Side-chain swaps in a minibinder against a PEGA domain-containing protein

The target was a PEGA domain-containing protein from Flavobacteriaceae.

Target sequence: MKKILLLLCLFPFLMANQCNDDDDNGQVNCTQEARAGLNVTVHDAVTHAVLTESVTVVATEGTYIETLELIPGSDIFSGAWERQGSYVLTVSKEGYQTYTSETIVVTADVCHVIPQNVMVQLVPQ

Starting minibinder: NQLLKLAKLFFKYFKILLEYLIKHHKDKEYAEKEMQQMQQMAQDLIQEIEEEEKSGKKSKKKQKRLQRQAKAQMKIMIAKLIRFKKKIKKQ

Predicted structure:
């Protein structure tokens, strides 16, 4: 099974090699990094303390369900990487009322998704 | 067409490895949730690439954006598999 995992790791490199033919037409040059469409921070609504421990952030669009992951060394839960969509966030933590957002629309320009930065306040139960 | 072929091939091997790792995971609820999320990501990506190919509007910039999306999502799926494998070793 190590061989299959190593094979899977080659696919992102194959994708990058196909993208390296840029036209120098004086148009905007697109950066090659992936950008998260959703970036969520979570705070206690009373104390304003940042909440990360045992916090679950889920983005939903129809049948698509994604659990956003905490970026290492940060307070930010990120996801919808280069994925446009109309998402509803559900944010939960034990001891807090579950938060459900309005629809958050992630669009893209010609290069990348346009990041949506969302600050969520969780109300203690 | 090349993006779609690479994406389908990636998900073919990804599914094989994912099914193997799930058979060895003690926490079946956690394993099933992760499998469902990753399979849904794969289905959504394939569908989006197929829709772009059908549109007849094959702009070079839109294809590059889809390639960045595919690359990003493949990296995230690989990272989830690695974490999944590590959890199996600790149980």
């Amino acid at each position: 099974m190590k061989k299959i995992l190593l094979l899977l790791c080659l696919f992102p490199f194959l994708m990058a090699n196909q993208c390296n033919d840029d036209d120098d037409n004086g148009q905007v040059n697109c950066t090659q990094e992936a950008r998260a469409g959703l970036n969520v921070t979570v705070h206690d609504a009373v104390t304003h303390a940042v909440l990360t421990e045992s916090v679950t952030v889920v983005a939903t669009e129809g049948t698509y369900i994604e659990t956003l992951e905490l970026i290492p060394g940060s307070d930010i839960f990120s996801g919808a990487w280069e994925r446009q969509g109309s998402y509803v966030l559900t944010v939960s933590k034990e001891g807090y009322q579950t938060y459900t957002s309005e629809t958050i629309v992630v669009t893209a320009d010609v290069c990348h998704v346009i990041p949506q930065n969302v600050m969520v306040q969780l109300v203690p139960q | 067409n090349q993006l779609l072929k690479l994406a389908k091939l990636f998900f073919k091997y990804f599914k094989i490895l994912l099914e193997y790792l799930i058979k060895h995971h003690k926490d079946k609820e956690y394993a099933e949730k992760e499998m469902q999320q990753m399979q849904q990501m794969a289905q959504d990506l394939i569908q989006e690439i197929e829709e772009e190919e059908k549109s007849g509007k094959k702009s070079k910039k839109k294809q590059k954006r889809l390639q960045r999306q595919a690359k990003a999502q493949m990296k995230i799926m690989i990272a989830k598999l690695i974490r999944f494998k590590k959890k199996i070793k600790k149980q």

Nothing was measured in a lab: every structure and every effect described here was a computer prediction.

The first step swapped A to V at position 7, K to V at position 61 and I to V at position 76. Predicted affinity held level, and the starting design remained the baseline. V61 and V76 lay against the target's V110 and W81, as the longer side chains had, while V7 lost a faint contact with target M15.

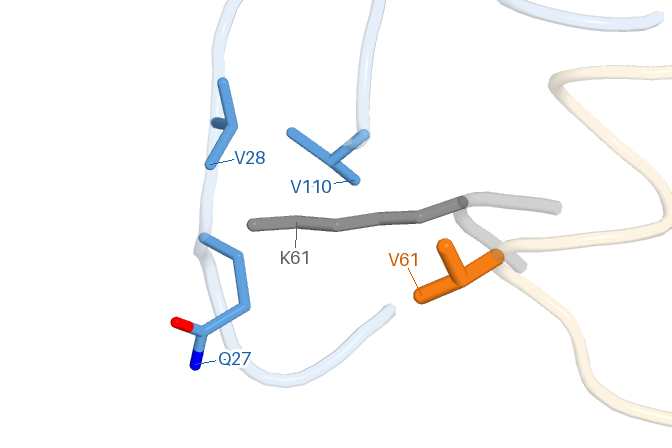
K to V at binder position 61 near target Q27, V28 and V110, with the old side chain gray, the new one orange and target residues blue. These views use one predicted model apiece and draw its polar contacts as dashes; the discussion ignores those that don't recur across predictions.

Swapping K to Q at position 85 left computed binding unchanged, and the swap was not kept. The lysine had only grazed target K2, and the glutamine only grazed target L5, suggesting a position at the margin of the interface.

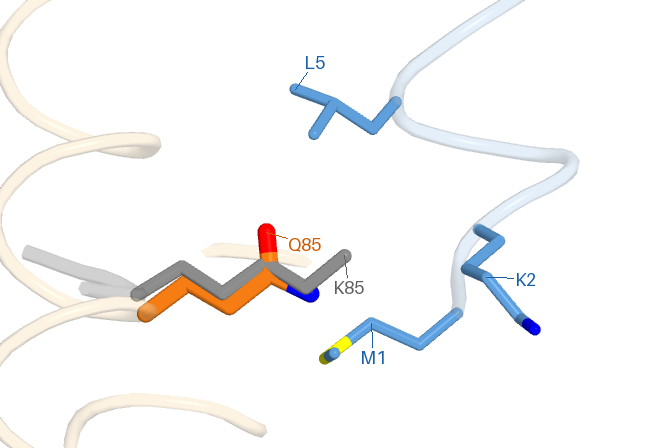
K to Q at binder position 85, with target M1, K2 and L5.

With A to R at position 70, predicted affinity decreased. The alanine had sat lightly beside target M15, and the variant could not be placed reliably on the target. A long, charged side chain may have crowded this nonpolar spot.

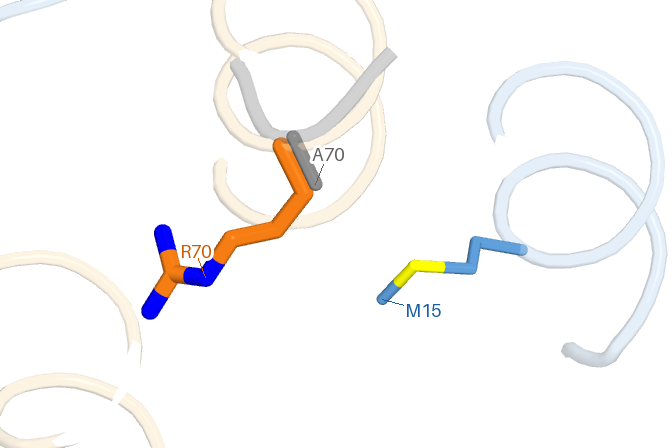
A to R at binder position 70, with target M15.

The next step combined F to S at position 14, Q to R at position 67 and Q to E at position 73. Computed binding went down, leaving the arrangement of the complex uncertain. F14 had covered target L8, Q67 had met target Q18 and C19, and Q73 had brushed target W81 and R83. Losing the aromatic ring against a leucine was a plausible cost, though it was not tested alone.

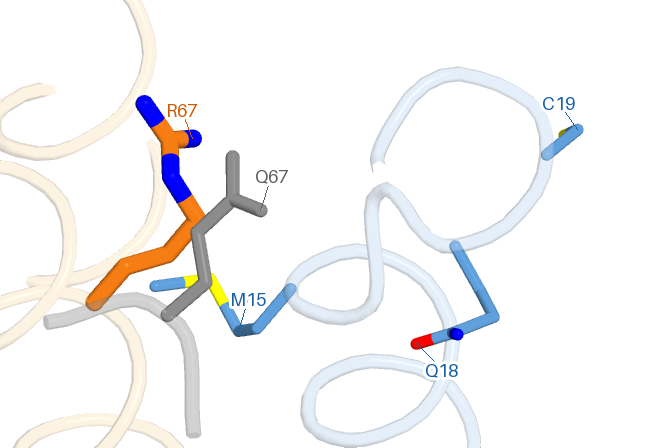
Q to R at binder position 67, with target M15, Q18 and C19.

M to K at position 41 brought a large decrease in predicted affinity, with no dependable model of the complex. The methionine's slight contact with target Y64 did not explain so large an effect. Perhaps the site needed an uncharged side chain, either beside that ring or within the binder's own fold.

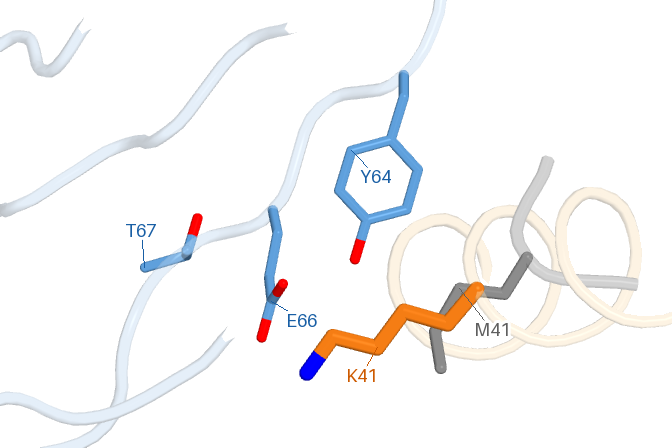
M to K at binder position 41, with target Y64, E66 and T67.

When Y to R at position 20, D to E at position 44 and R to F at position 68 were made together, computed binding went down and the placement became uncertain. Y20 had rested on target M1, and D44 had lain against target Y64 while forming a salt bridge with target R83. R68 had donated a hydrogen bond to the backbone of target C111, which a phenylalanine side chain cannot do. Any of these swaps could have contributed.

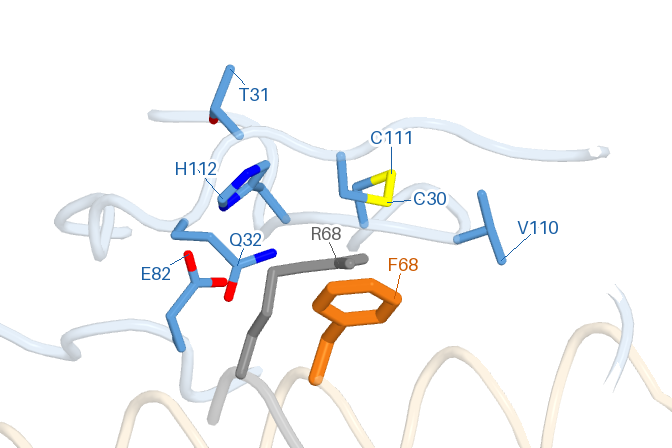
R to F at binder position 68, with target residues including Q32, E82, V110, C111 and H112.

Predicted affinity decreased after L to F at position 9, K to Y at position 80 and L to V at position 81. L9 had leaned on target F11, K80 had paired with target E69, and L81 had skimmed target L8. Tyrosine could not supply the lysine's charge, but without a trustworthy structure or separate swaps, the cause stayed open.

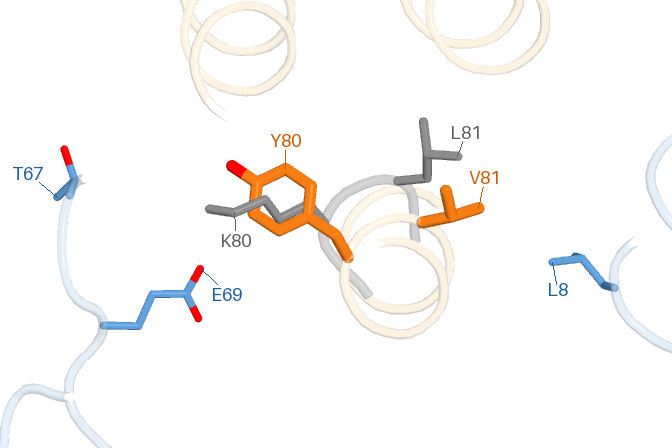
K to Y at binder position 80 and L to V at position 81, with target L8, T67 and E69.

Another step joined Q to Y at position 40, R to F at position 68 and I to V at position 76. Computed binding went down sharply, and no clear binding mode emerged. V76, in place of the isoleucine beside target W81, had been tolerated earlier. Suspicion therefore fell on the bulky ring replacing Q40 next to target T63 and Y64, and on the loss of R68's backbone hydrogen bond.

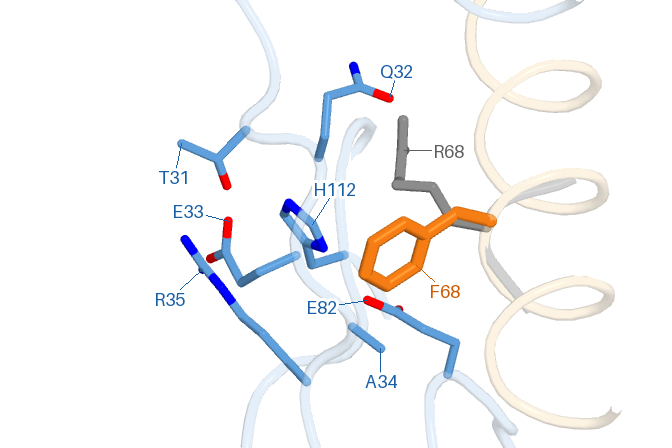
R to F at binder position 68, laid onto the baseline's pose, with target residues including Q32, E33, A34, E82 and H112.

Swapping L to N at position 9, I to D at position 16 and D to E at position 44 decreased predicted affinity and left the binder's location in doubt. Polar groups replaced hydrophobic ones that had met target F11 and, lightly, target M1 and I4, probably a poor match for that greasy helix. E44 kept its charge, but its extra length may have disturbed the pairing with target R83.

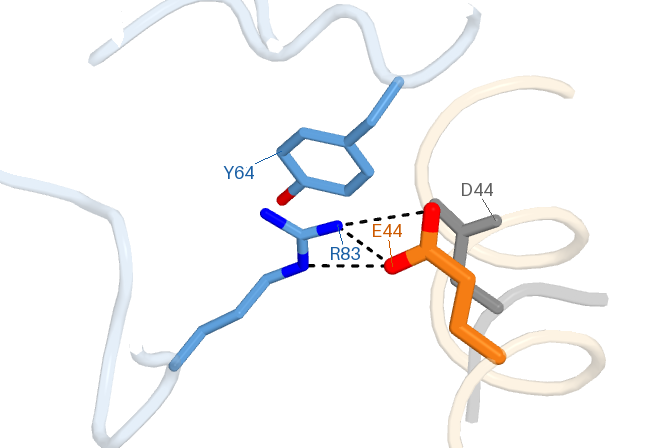
D to E at binder position 44, with target Y64 and R83.

L to I at position 6 made no real difference to computed binding. The leucine had touched target L14 and M15, and the isoleucine touched F11 and M15, trading one hydrophobic neighbour for another. Hydrogen bonds appeared from binder R68 to the target's V110 backbone and from binder K71 to target Q32, without a net benefit. The baseline stayed as it was.

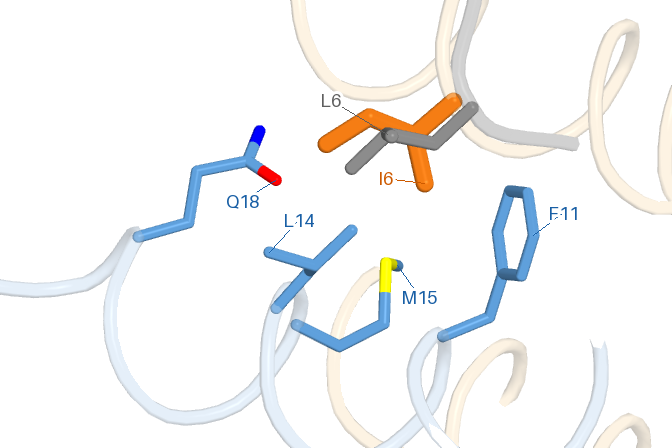
L to I at binder position 6, with target F11, L14, M15 and Q18.

With L to G at position 6, A to M at position 7 and A to E at position 72, predicted affinity decreased steeply and the complex was poorly defined. Glycine removed the side chain covering target L14 and M15, and it tends to weaken helices. The two alanines had been just within reach of target M15 and of target A34 and W81, respectively, so larger replacements may not have fitted.

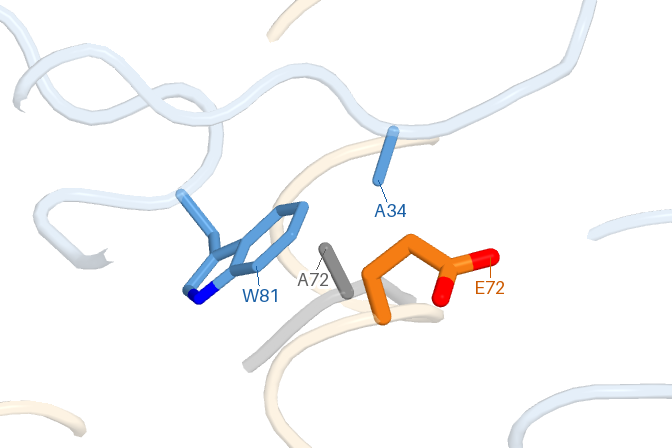
A to E at binder position 72, laid onto the baseline's pose, with target A34 and W81.

Computed binding stayed about the same after K to G at position 71, I to L at position 76 and K to R at position 80, and none was kept. G71 retained only a trace of the lysine's contact with target P12 and M15, L76 left target W81, and R80 lost the salt bridge to target E69. Those contacts were apparently dispensable, or were offset as binder R65 reached target C111 and binder Q67 reached target M15.

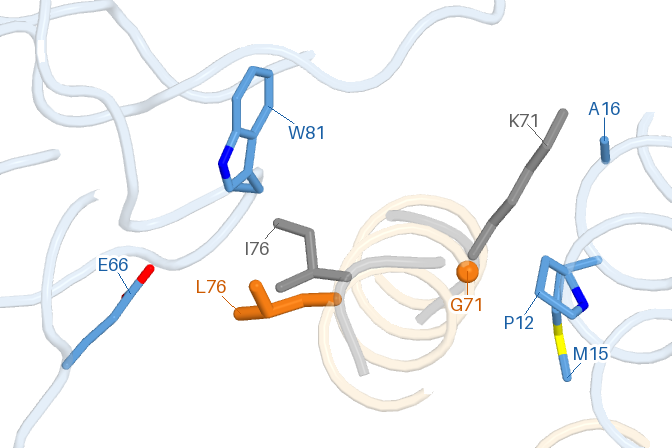
K to G at binder position 71 and I to L at position 76, with target P12, M15, A16, E66 and W81.

Swapping Q to E at position 37 increased predicted affinity, and this design became the baseline. The glutamine had simply rested against target E66. The glutamate kept that contact and formed hydrogen bonds to both the backbone and the side chain of target T67. A carboxylate can accept bonds from a backbone NH and a threonine hydroxyl at once, which probably outweighed having an acidic neighbour. Elsewhere, binder A72 settled against target W81.

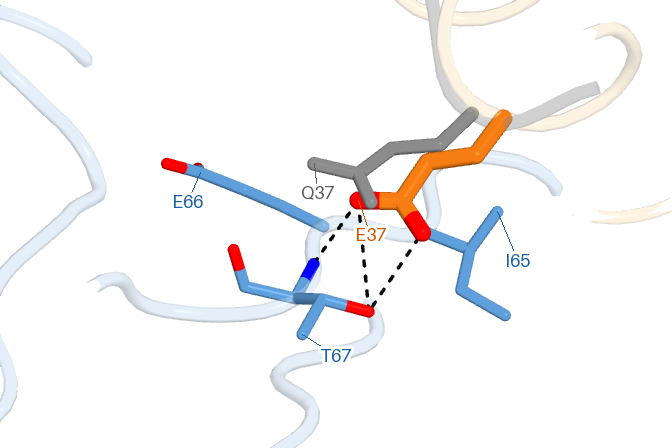
Q to E at binder position 37, with target I65, E66 and T67.

On that background came Q to S at position 40, Q to R at position 69 and A to R at position 79. Computed binding went up substantially, and all three were carried forward. Where Q40 had only brushed target T63 and I65, the short serine formed a hydrogen bond to the I65 backbone, extending the grip on that strand. R69 lay against target E82 and R83 as the glutamine had, bringing its charge near both an acid and another arginine. R79 just reached target E69, whereas the alanine had made no lasting contact. Binder R65 also gained contacts with target E82 and H112, while binder E48 lost a salt bridge to target R83. The credit could not be divided among the swaps.

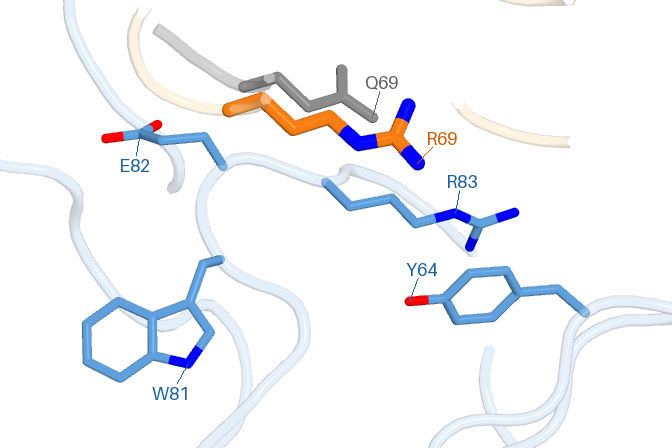
Q to R at binder position 69, with target Y64, W81, E82 and R83.

Predicted affinity increased with K to A at position 64, Q to E at position 73 and F to M at position 84, giving a new baseline. Direct contacts explained little. A64 gave up the lysine's faint touch on target C19, N20 and D21, E73 came only marginally close to target Y64, and position 84 stayed off the target. The effect may have been indirect, since binder R79 took over the salt bridge to target E69 from K80, and binder I76 eased away from target W81.

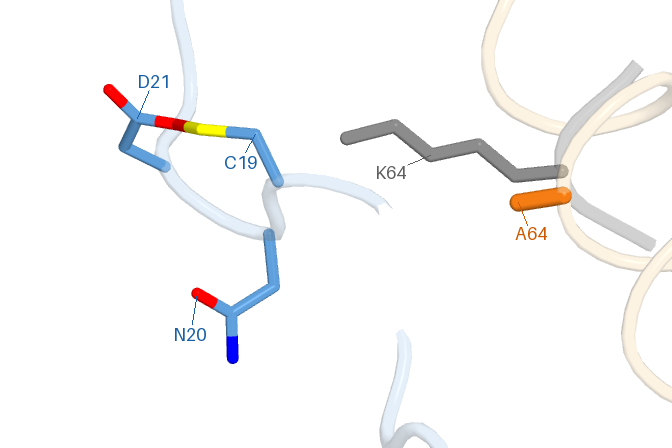
K to A at binder position 64, with target C19, N20 and D21.

L to E at position 6, Q to K at position 36 and Q to R at position 67 together left computed binding essentially flat, so they were dropped. E6 still met target M15 but not L14, K36 lost the glutamine's contact with target I65, and R67 added target M15 to the existing contact with Q18. Position 6 apparently did not require a hydrophobic residue.

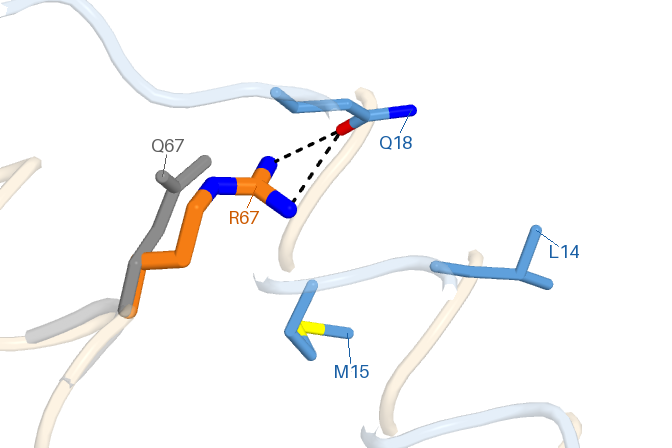
Q to R at binder position 67, with target L14, M15 and Q18.

The swaps L to H at position 17, R to P at position 68 and I to V at position 76 sent computed binding far down, with no convincing placement. L17 had nestled among target M1, I4 and L5, a poor setting for polar histidine. In this baseline, R68 had lain along target Q32, E33, A34 and H112, forming a salt bridge with E82 and a hydrogen bond to the C111 backbone. Proline could make neither bond and would likely distort the helix. I76, by then only loosely engaged, seemed the least likely cause.

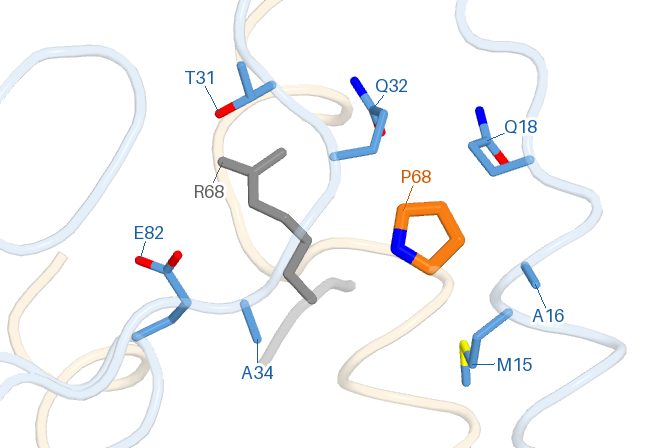
R to P at binder position 68, laid onto the baseline's pose, with target residues including Q32, A34 and E82.

Predicted affinity barely moved with L to E at position 6, A to G at position 42 and Q to R at position 67, and the baseline stood. E6 again kept target M15 and lost L14, position 42 remained clear of the target, and R67 exchanged target Q18 for a glancing contact with M15. This repeated tolerance of R67 suggested that it had not driven the earlier loss alongside S14 and E73.

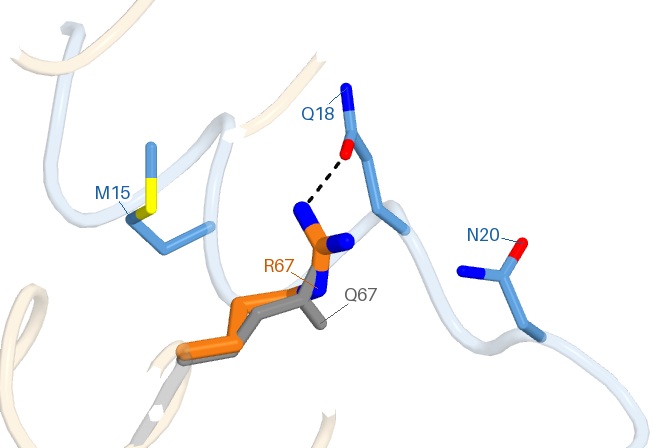
Q to R at binder position 67, with target M15, Q18 and N20.

Combining L to Y at position 9, R to I at position 65 and R to E at position 69 caused a large decrease in predicted affinity. Y9 still lay against target F11. I65 merely skimmed target Q84, where the arginine had reached target E82, A108 and H112. The binder's new E69 formed a salt bridge with target R83, but also sat beside the acidic target E82. Elsewhere, binder M41 lost target E66, and binder K61 lost target V28 and C30. Removing two arginines near E82 plausibly cost more than the new pairing returned, though no swap was isolated.

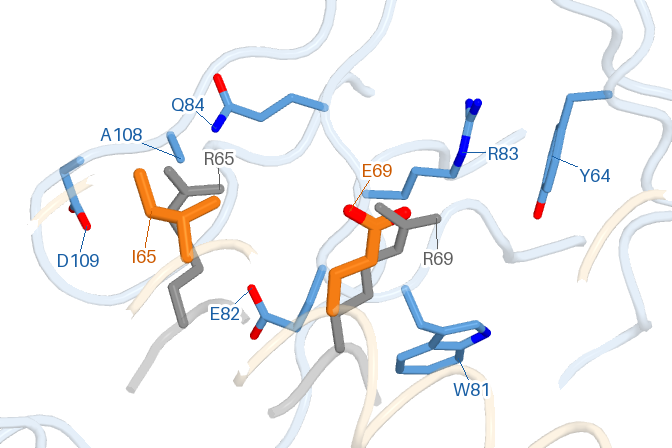
R to I at binder position 65 and R to E at position 69, with target residues including E82, R83, Q84 and A108.

The best design overall carried Q to E at position 37, Q to S at position 40, K to A at position 64, Q to R at position 69, Q to E at position 73, A to R at position 79 and F to M at position 84. Its predicted affinity was far above that of the start, and its interface was modelled with confidence.

Best design: NQLLKLAKLFFKYFKILLEYLIKHHKDKEYAEKEMQEMQSMAQDLIQEIEEEEKSGKKSKKKQARLQRRAKAEMKIMIRKLIRMKKKIKKQ

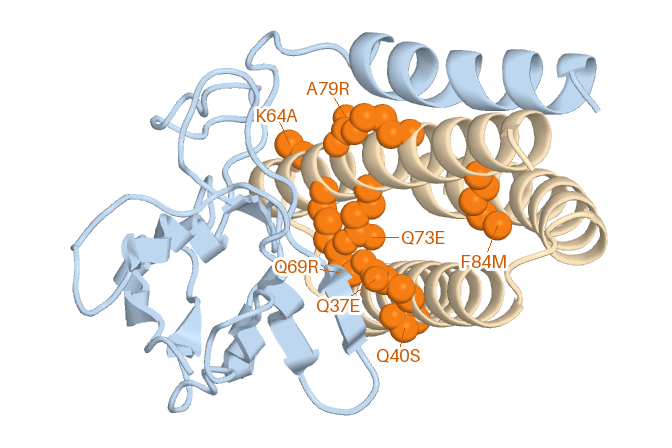
The whole final complex, with the target pale blue, the binder pale orange and side chains that differ from the start as orange spheres.

For the target's hydrophobic helical stretch from M1 to M15, the predictions favored a broad nonpolar face, supplied by binder L3, L9, F10, Y13, F14, L17, Y20, M74, I78 and I82. Position 6 was more forgiving. Along the target strand from Y64 to T67, they favored hydrogen-bonding side chains: glutamate at binder position 37, the only gain traced to a single swap, and, less certainly, a small serine at 40. Beside these sat M41 and D44, the latter paired with target R83. Near the target's acids, the favored design placed arginines at binder positions 65, 68 and 69 around E82, and at 79 and 83 against E69.

The predictions argued against lysine at binder position 41 and arginine at 70, each unfavorable alone. On weaker evidence from combined swaps, they also disfavored replacing L9, D44 or R68, putting polar residues at 14, 16 or 17, adding bulk at 40 or 72, and removing the positive charges facing target E82.